Mutational analysis of a nanobody designed against a HigA2-like protein

The starting design was a 115-residue nanobody, modelled against the helices and adjoining loops of a HigA2-like helix-turn-helix domain-containing protein from Rhizobiaceae. All structures and binding effects described here were predicted rather than measured.

Target sequence: MAKDPMLIGLIAKAHLYLEALTDGSGAAHTEVAKRLGVHGPDISRVLPMAFLSPRITEAILTGQQAADLTIAKLTRILGMPMSWQEQHALLSA

Starting design: QLQLVESGGGLVQAGGSMRLSCAASRNSFLPGVGWHRQAPGKQRELVAKILGEETKYADSVKGRFTISRDNTKNTVYLQMNSLKVEDTAVYYCAALYHATMEVYWGQGTQVTVSS

Modelled complex:
């Protein structure tokens, strides 16, 4: 089992961005980007990773993800709206 | 552009109940939705949110308020029970829209709790 540091890092960033956008301040995307020292498009590109199910997220964090789970696959799949159940069907090992 | 319209606010006596509604302008996927409020002279604060399938509440409303959603109606609700004068505020609906990954806000609806 091998942890993917790039994938883990994107998960962490996604959750950081989601928390900053939903903390009750009403901050716009541009203000959040400025506060975090990132570009606005990076927030939008990364944010979908925060909506992976807890099961898939835990698998990634512990190096137990499916062997074919890549950033490219996640980007394609999370570009479509889907429930956690649908994610499990497509992304589980 | 996503548009959010709140309704259901008004005047209510302390101890009473009220349900707020927030209708989205189109049949859309909203991975995040929430309610915020702003009392006169105070900053806007989170009341409740649903992010994915996880729900969170501000400590001041836990046990009294319930956030819910009906995806078939593109509507988000806030059921407010055991209302207190301190709950008086303008309540804003917020939603994260999947198509843009941006947060959109409603115009607000006034809730006034009288003793």

Residues were numbered sequentially along each chain, not by an antibody scheme. In the binder's CDR3, L96, M101 and V103 covered a hydrophobic surface including target L21, L47 and F51, while H98 met the target loop around G79. CDR2 placed L51 against target L18 and T22, and E53 against target W84. From CDR1, F29 and P31 reached target P81 and F51, respectively. Each mutant was made from, and compared with, the running best.

1. G52→M, in CDR2, produced tighter predicted binding. Glycine had only grazed target F51, whereas methionine lay against target F51, S83 and W84, its flexible, nonpolar chain probably filling space beside the aromatic rings. Binder L51 and M101 also gained contact with target F51, although binder K49 lost a hydrogen bond to target T22. The mutation was carried forward.

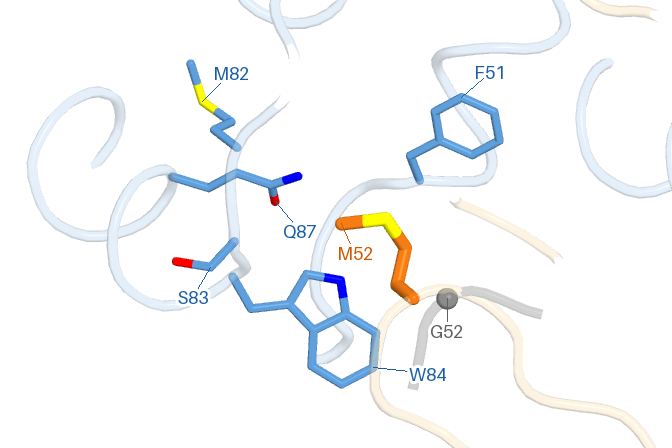
G52→M beside target F51, S83 and W84, with the old side chain in gray, the new one in orange and target residues in blue. Throughout, dashed lines are the polar contacts of just the one model drawn; some don't hold up in repeat predictions, and the text doesn't count them.

2. Under M52→I, interaction with the target was predicted to be strongly disfavoured. No reliable pose emerged to compare with methionine's contacts at target F51, S83 and W84. Isoleucine is also hydrophobic, so its shorter reach or its branching near the backbone may have been responsible. M52 was retained.

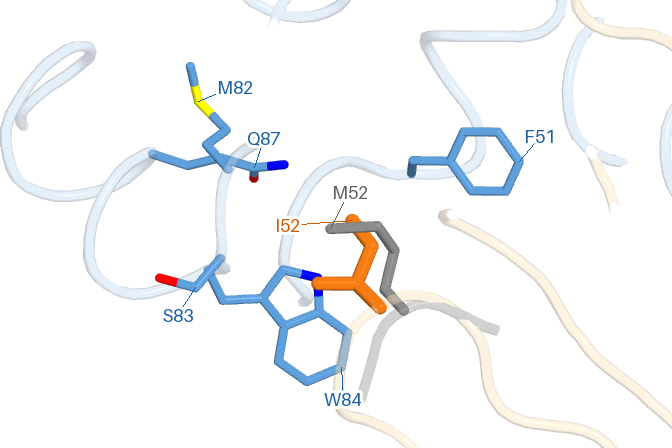
M52→I with target F51, S83 and W84.

3. With H98→S in place in CDR3, predicted binding fell. Histidine had touched target F51, G79 and M80 and hydrogen-bonded to the backbone of target L78. Serine, presumably too short to span the gap, made no lasting contact, and binder M52 also parted from target S83. H98 was retained.

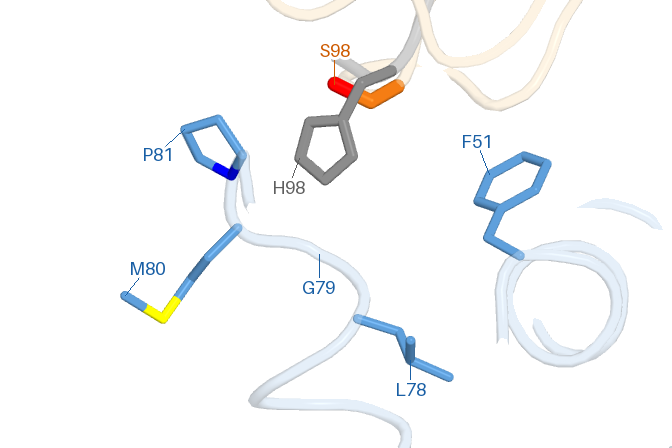
H98→S with target F51 and the L78 to P81 loop.

4. For M52→G with E53→D, the model indicated severely impaired binding, and the pair was discarded. M52 had rested on target F51, S83 and W84, and E53 had hydrogen-bonded to the backbone of target W84, but the mutant could not be placed with confidence. Shortening both residues may have loosened the hold of CDR2.

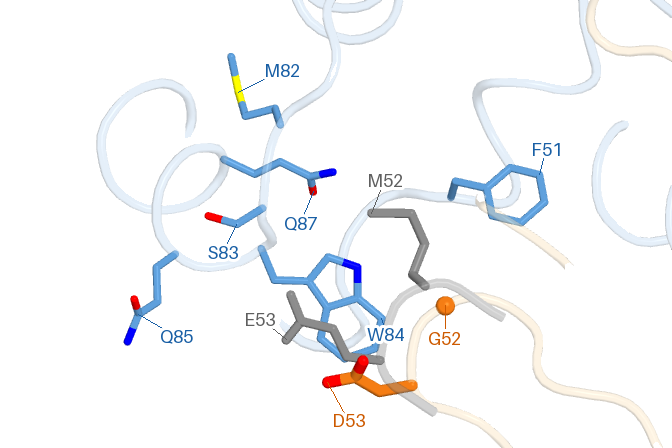
M52→G and E53→D near target F51, S83 and W84.

5. F29→S in CDR1, together with Y97→E in CDR3, gave tighter computed binding. Serine touched target P81 as phenylalanine had, and position 97 made no persistent contact in either form. Binder H98 gained contact with target P81, while binder M52 lost target S83. These changes did not clearly explain the gain, and neither mutation could be credited alone. Both entered the running best.

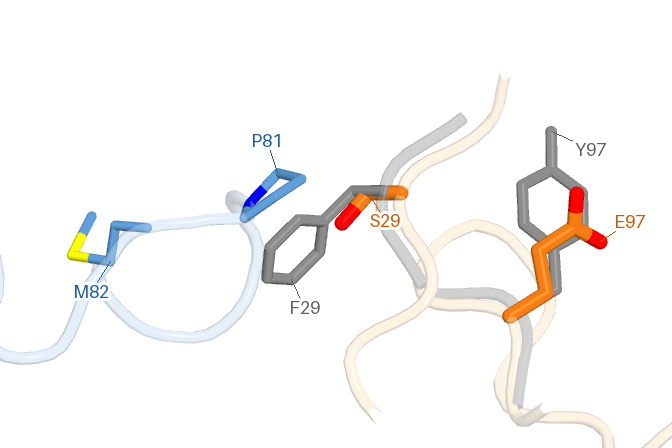
F29→S and Y97→E, shown with target P81 and M82.

6. Under S29→Y, the modelled interaction was essentially unaffected. Tyrosine kept the contact with target P81, while binder H98 lost it and binder V103 gained target T22. A ring apparently offered no net advantage here, and S29 remained.

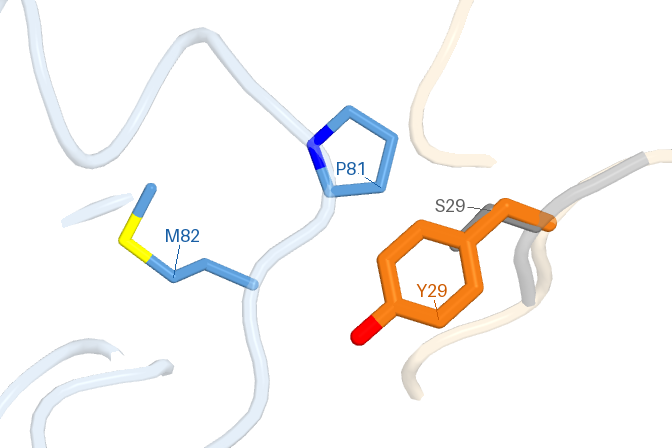
S29→Y beside target P81 and M82.

7. With E53→L in CDR2 and L96→Y in CDR3, predicted binding fell sharply, and no credible pose remained. Leucine's side chain could not reproduce the glutamate's hydrogen bond to target W84, and tyrosine may have been too large for the place L96 occupied against target L47 and F51. The effects could not be separated, and neither mutation was kept.

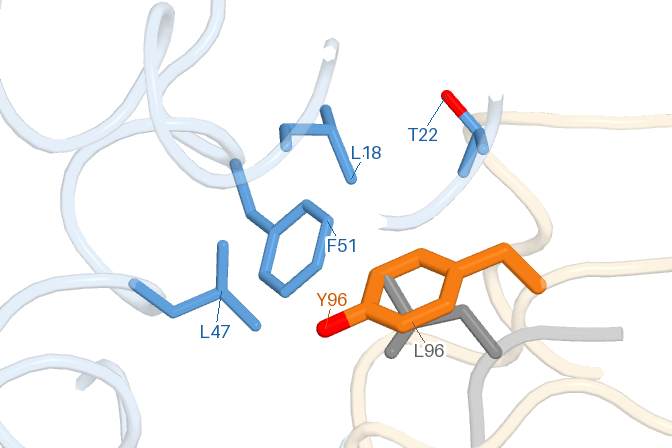
L96→Y among target L18, T22, L47 and F51.

8. Modelling of E53→D alone indicated impaired binding. Aspartate still lay against target W84 but no longer hydrogen-bonded to its backbone. Since the charge was unchanged, glutamate's additional methylene group probably supplied the necessary reach. E53 was retained.

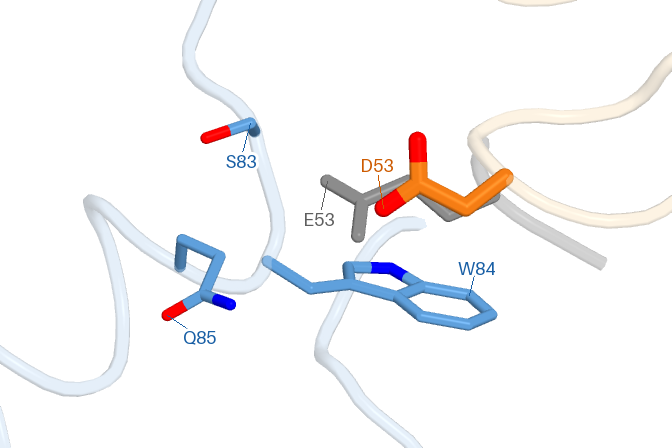
E53→D beside target S83, W84 and Q85.

9. Combining S29→G with E53→D produced much weaker predicted binding. The hydrogen bond to target W84 was again absent, and glycine gave up serine's contact with target P81. The penalty exceeded that of E53→D alone, suggesting a further cost from the lost contact or a more flexible CDR1. The running best stood.

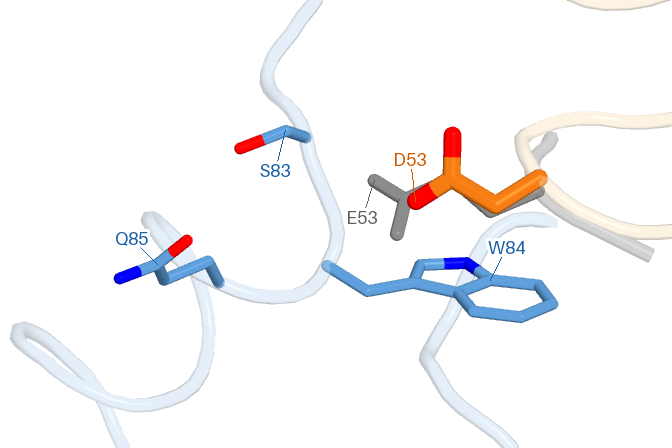
E53→D in the double mutant, with target S83, W84 and Q85.

10. Under E53→M, interaction was expected to be strongly disfavoured, and the mutation was dropped. No dependable pose was obtained. Methionine approximates glutamate in length but lacks its carboxylate, which suggested that reaching target W84 was insufficient without a good hydrogen-bond acceptor.

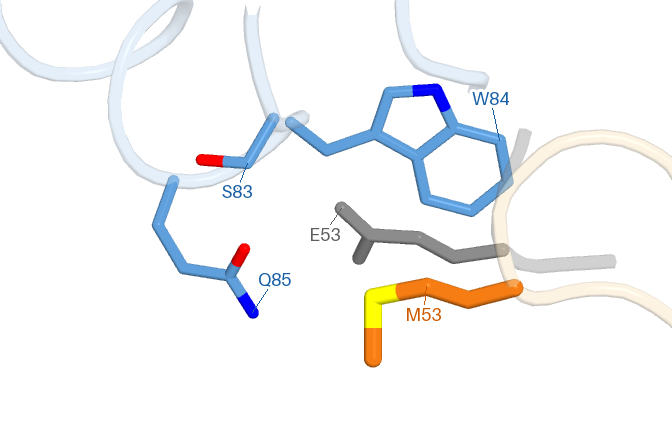
E53→M with target S83, W84 and Q85.

11. With L51→P and E53→R in CDR2, computed binding dropped steeply, leaving the pose uncertain. Binder L51 had covered target L18 and F51, and E53 had engaged target W84. Proline may have distorted the backbone, while arginine replaced a negative acceptor with a positive donor. Either could have contributed, and neither was kept.

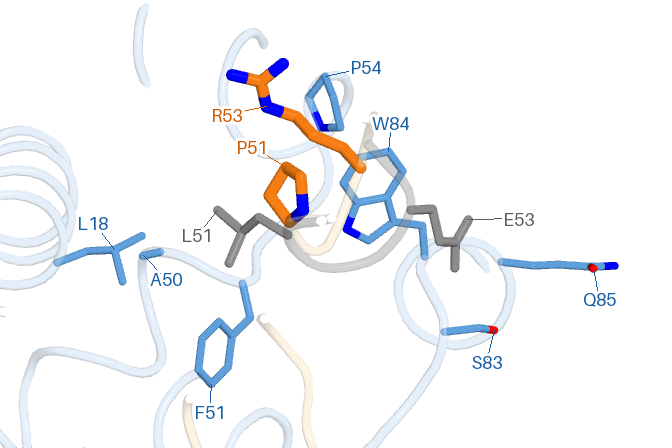
L51→P and E53→R laid onto the earlier design's pose, with target L18, F51 and W84.

12. For L51→P with E54→D, also in CDR2, the model indicated greatly impaired binding, with no trustworthy pose. In the running best, L51 had met target L18 and F51, and E54 had leaned on target W84. Proline was a plausible cause, but it was never tested alone. Both mutations were discarded.

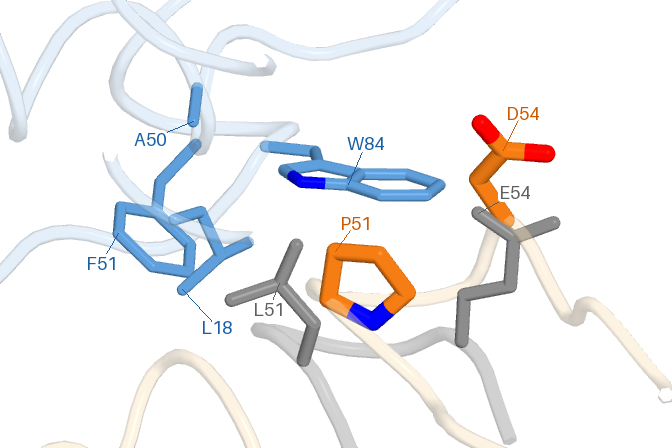
L51→P and E54→D with target L18, A50, F51 and W84.

13. S29→L with E53→L produced far weaker predicted binding and was not retained. The nanobody shifted: residue 53 left target W84 for H15 and P54, and residue 29 left target P81 and only brushed M82. Binder K49 gained hydrogen bonds to target T22, but binder R44, L96 and H98 lost target G24, L47 and G79, respectively. This was consistent with E53 helping to fix the binder's orientation.

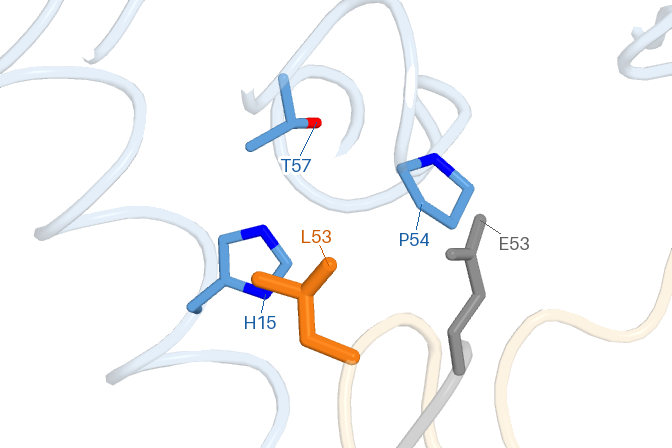
E53→L with target H15, P54 and T57, the old binder laid onto the new pose.

14. Under G32→Y, in CDR1, interaction was predicted to be strongly favoured. Glycine had made no stable contact, whereas tyrosine lay across target L18 and T22, its broad ring probably covering unused helix surface. Binder V103 and W105 also gained contact with target T22, with W105 leaving target G26. This mutant became the running best.

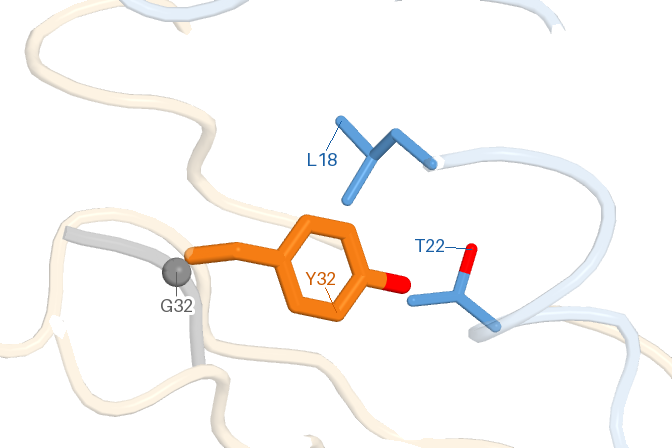
G32→Y beside target L18 and T22.

15. With M52→G in CDR2 and V103→L in CDR3, predicted binding fell. Leucine preserved valine's contacts with target L21 and T22, but glycine lost target F51 and scarcely reached W84. Among other changes, framework H36 lost its hydrogen bond to the backbone of target T22. Mutant 1 pointed to the missing methionine as a likely cause, without excluding an effect of V103→L. Neither was kept.

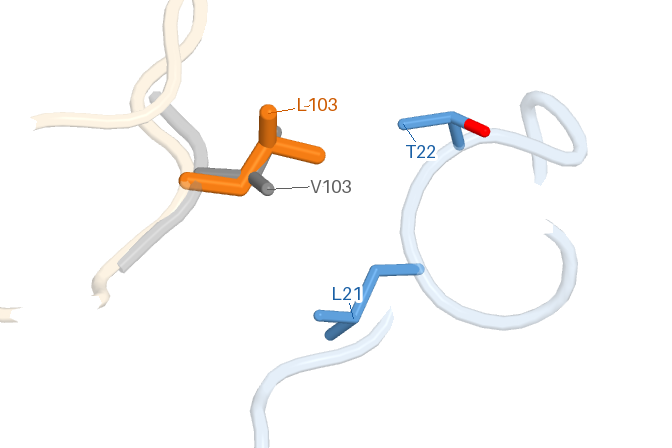
V103→L beside target L21 and T22.

16. For Y32→L with E53→D, the model indicated impaired binding. Leucine still touched target L18 and T22, but aspartate lacked the hydrogen bond to target W84. Binder V103 and W105 also lost target T22, and binder H98 lost target F51. Because E53→D had been unfavourable alone, the effect of Y32→L remained unresolved. The running best stood.

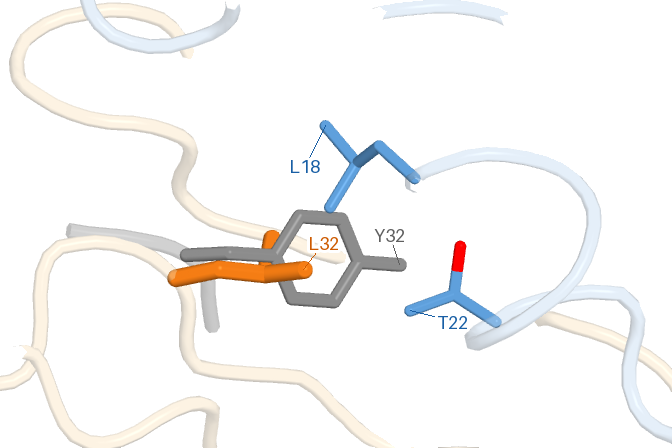
Y32→L beside target L18 and T22.

The best design overall was mutant 14, carrying F29→S, G32→Y, G52→M and Y97→E. Its predicted binding was far better than that of the starting design, and its interface was modelled with confidence.

Final design: QLQLVESGGGLVQAGGSMRLSCAASRNSSLPYVGWHRQAPGKQRELVAKILMEETKYADSVKGRFTISRDNTKNTVYLQMNSLKVEDTAVYYCAALEHATMEVYWGQGTQVTVSS

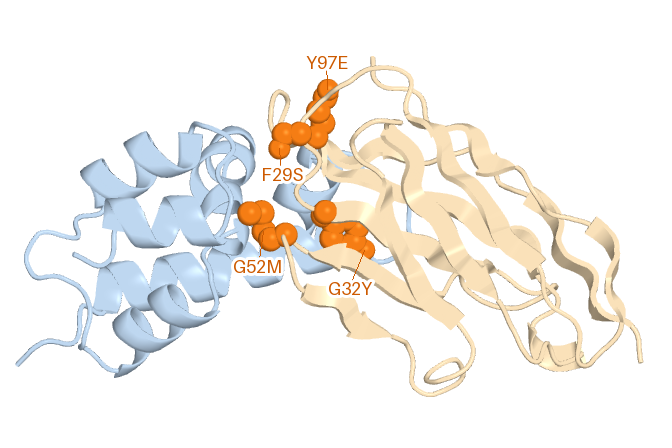
The final complex, with the target in pale blue, the binder in pale orange and side chains differing from the start as orange spheres.

Taken together, the predictions favoured a binder that covered the target's nonpolar surface: tyrosine at position 32 against target L18 and T22, and methionine at 52 against target F51 and W84. Binder L51, L96, M101 and V103 completed this hydrophobic face, although none was varied alone. The predictions also favoured polar side chains long enough to reach the target backbone, namely glutamate at 53 for target W84 and histidine at 98 for target L78. Binder position 29 accepted serine or tyrosine about equally. The substitutions to avoid were glycine or isoleucine at 52, serine at 98, and a shorter or nonpolar residue at 53. Proline at 51, arginine at 53, tyrosine at 96 and glycine at 29 also appeared disfavoured, though only on the evidence of double mutants.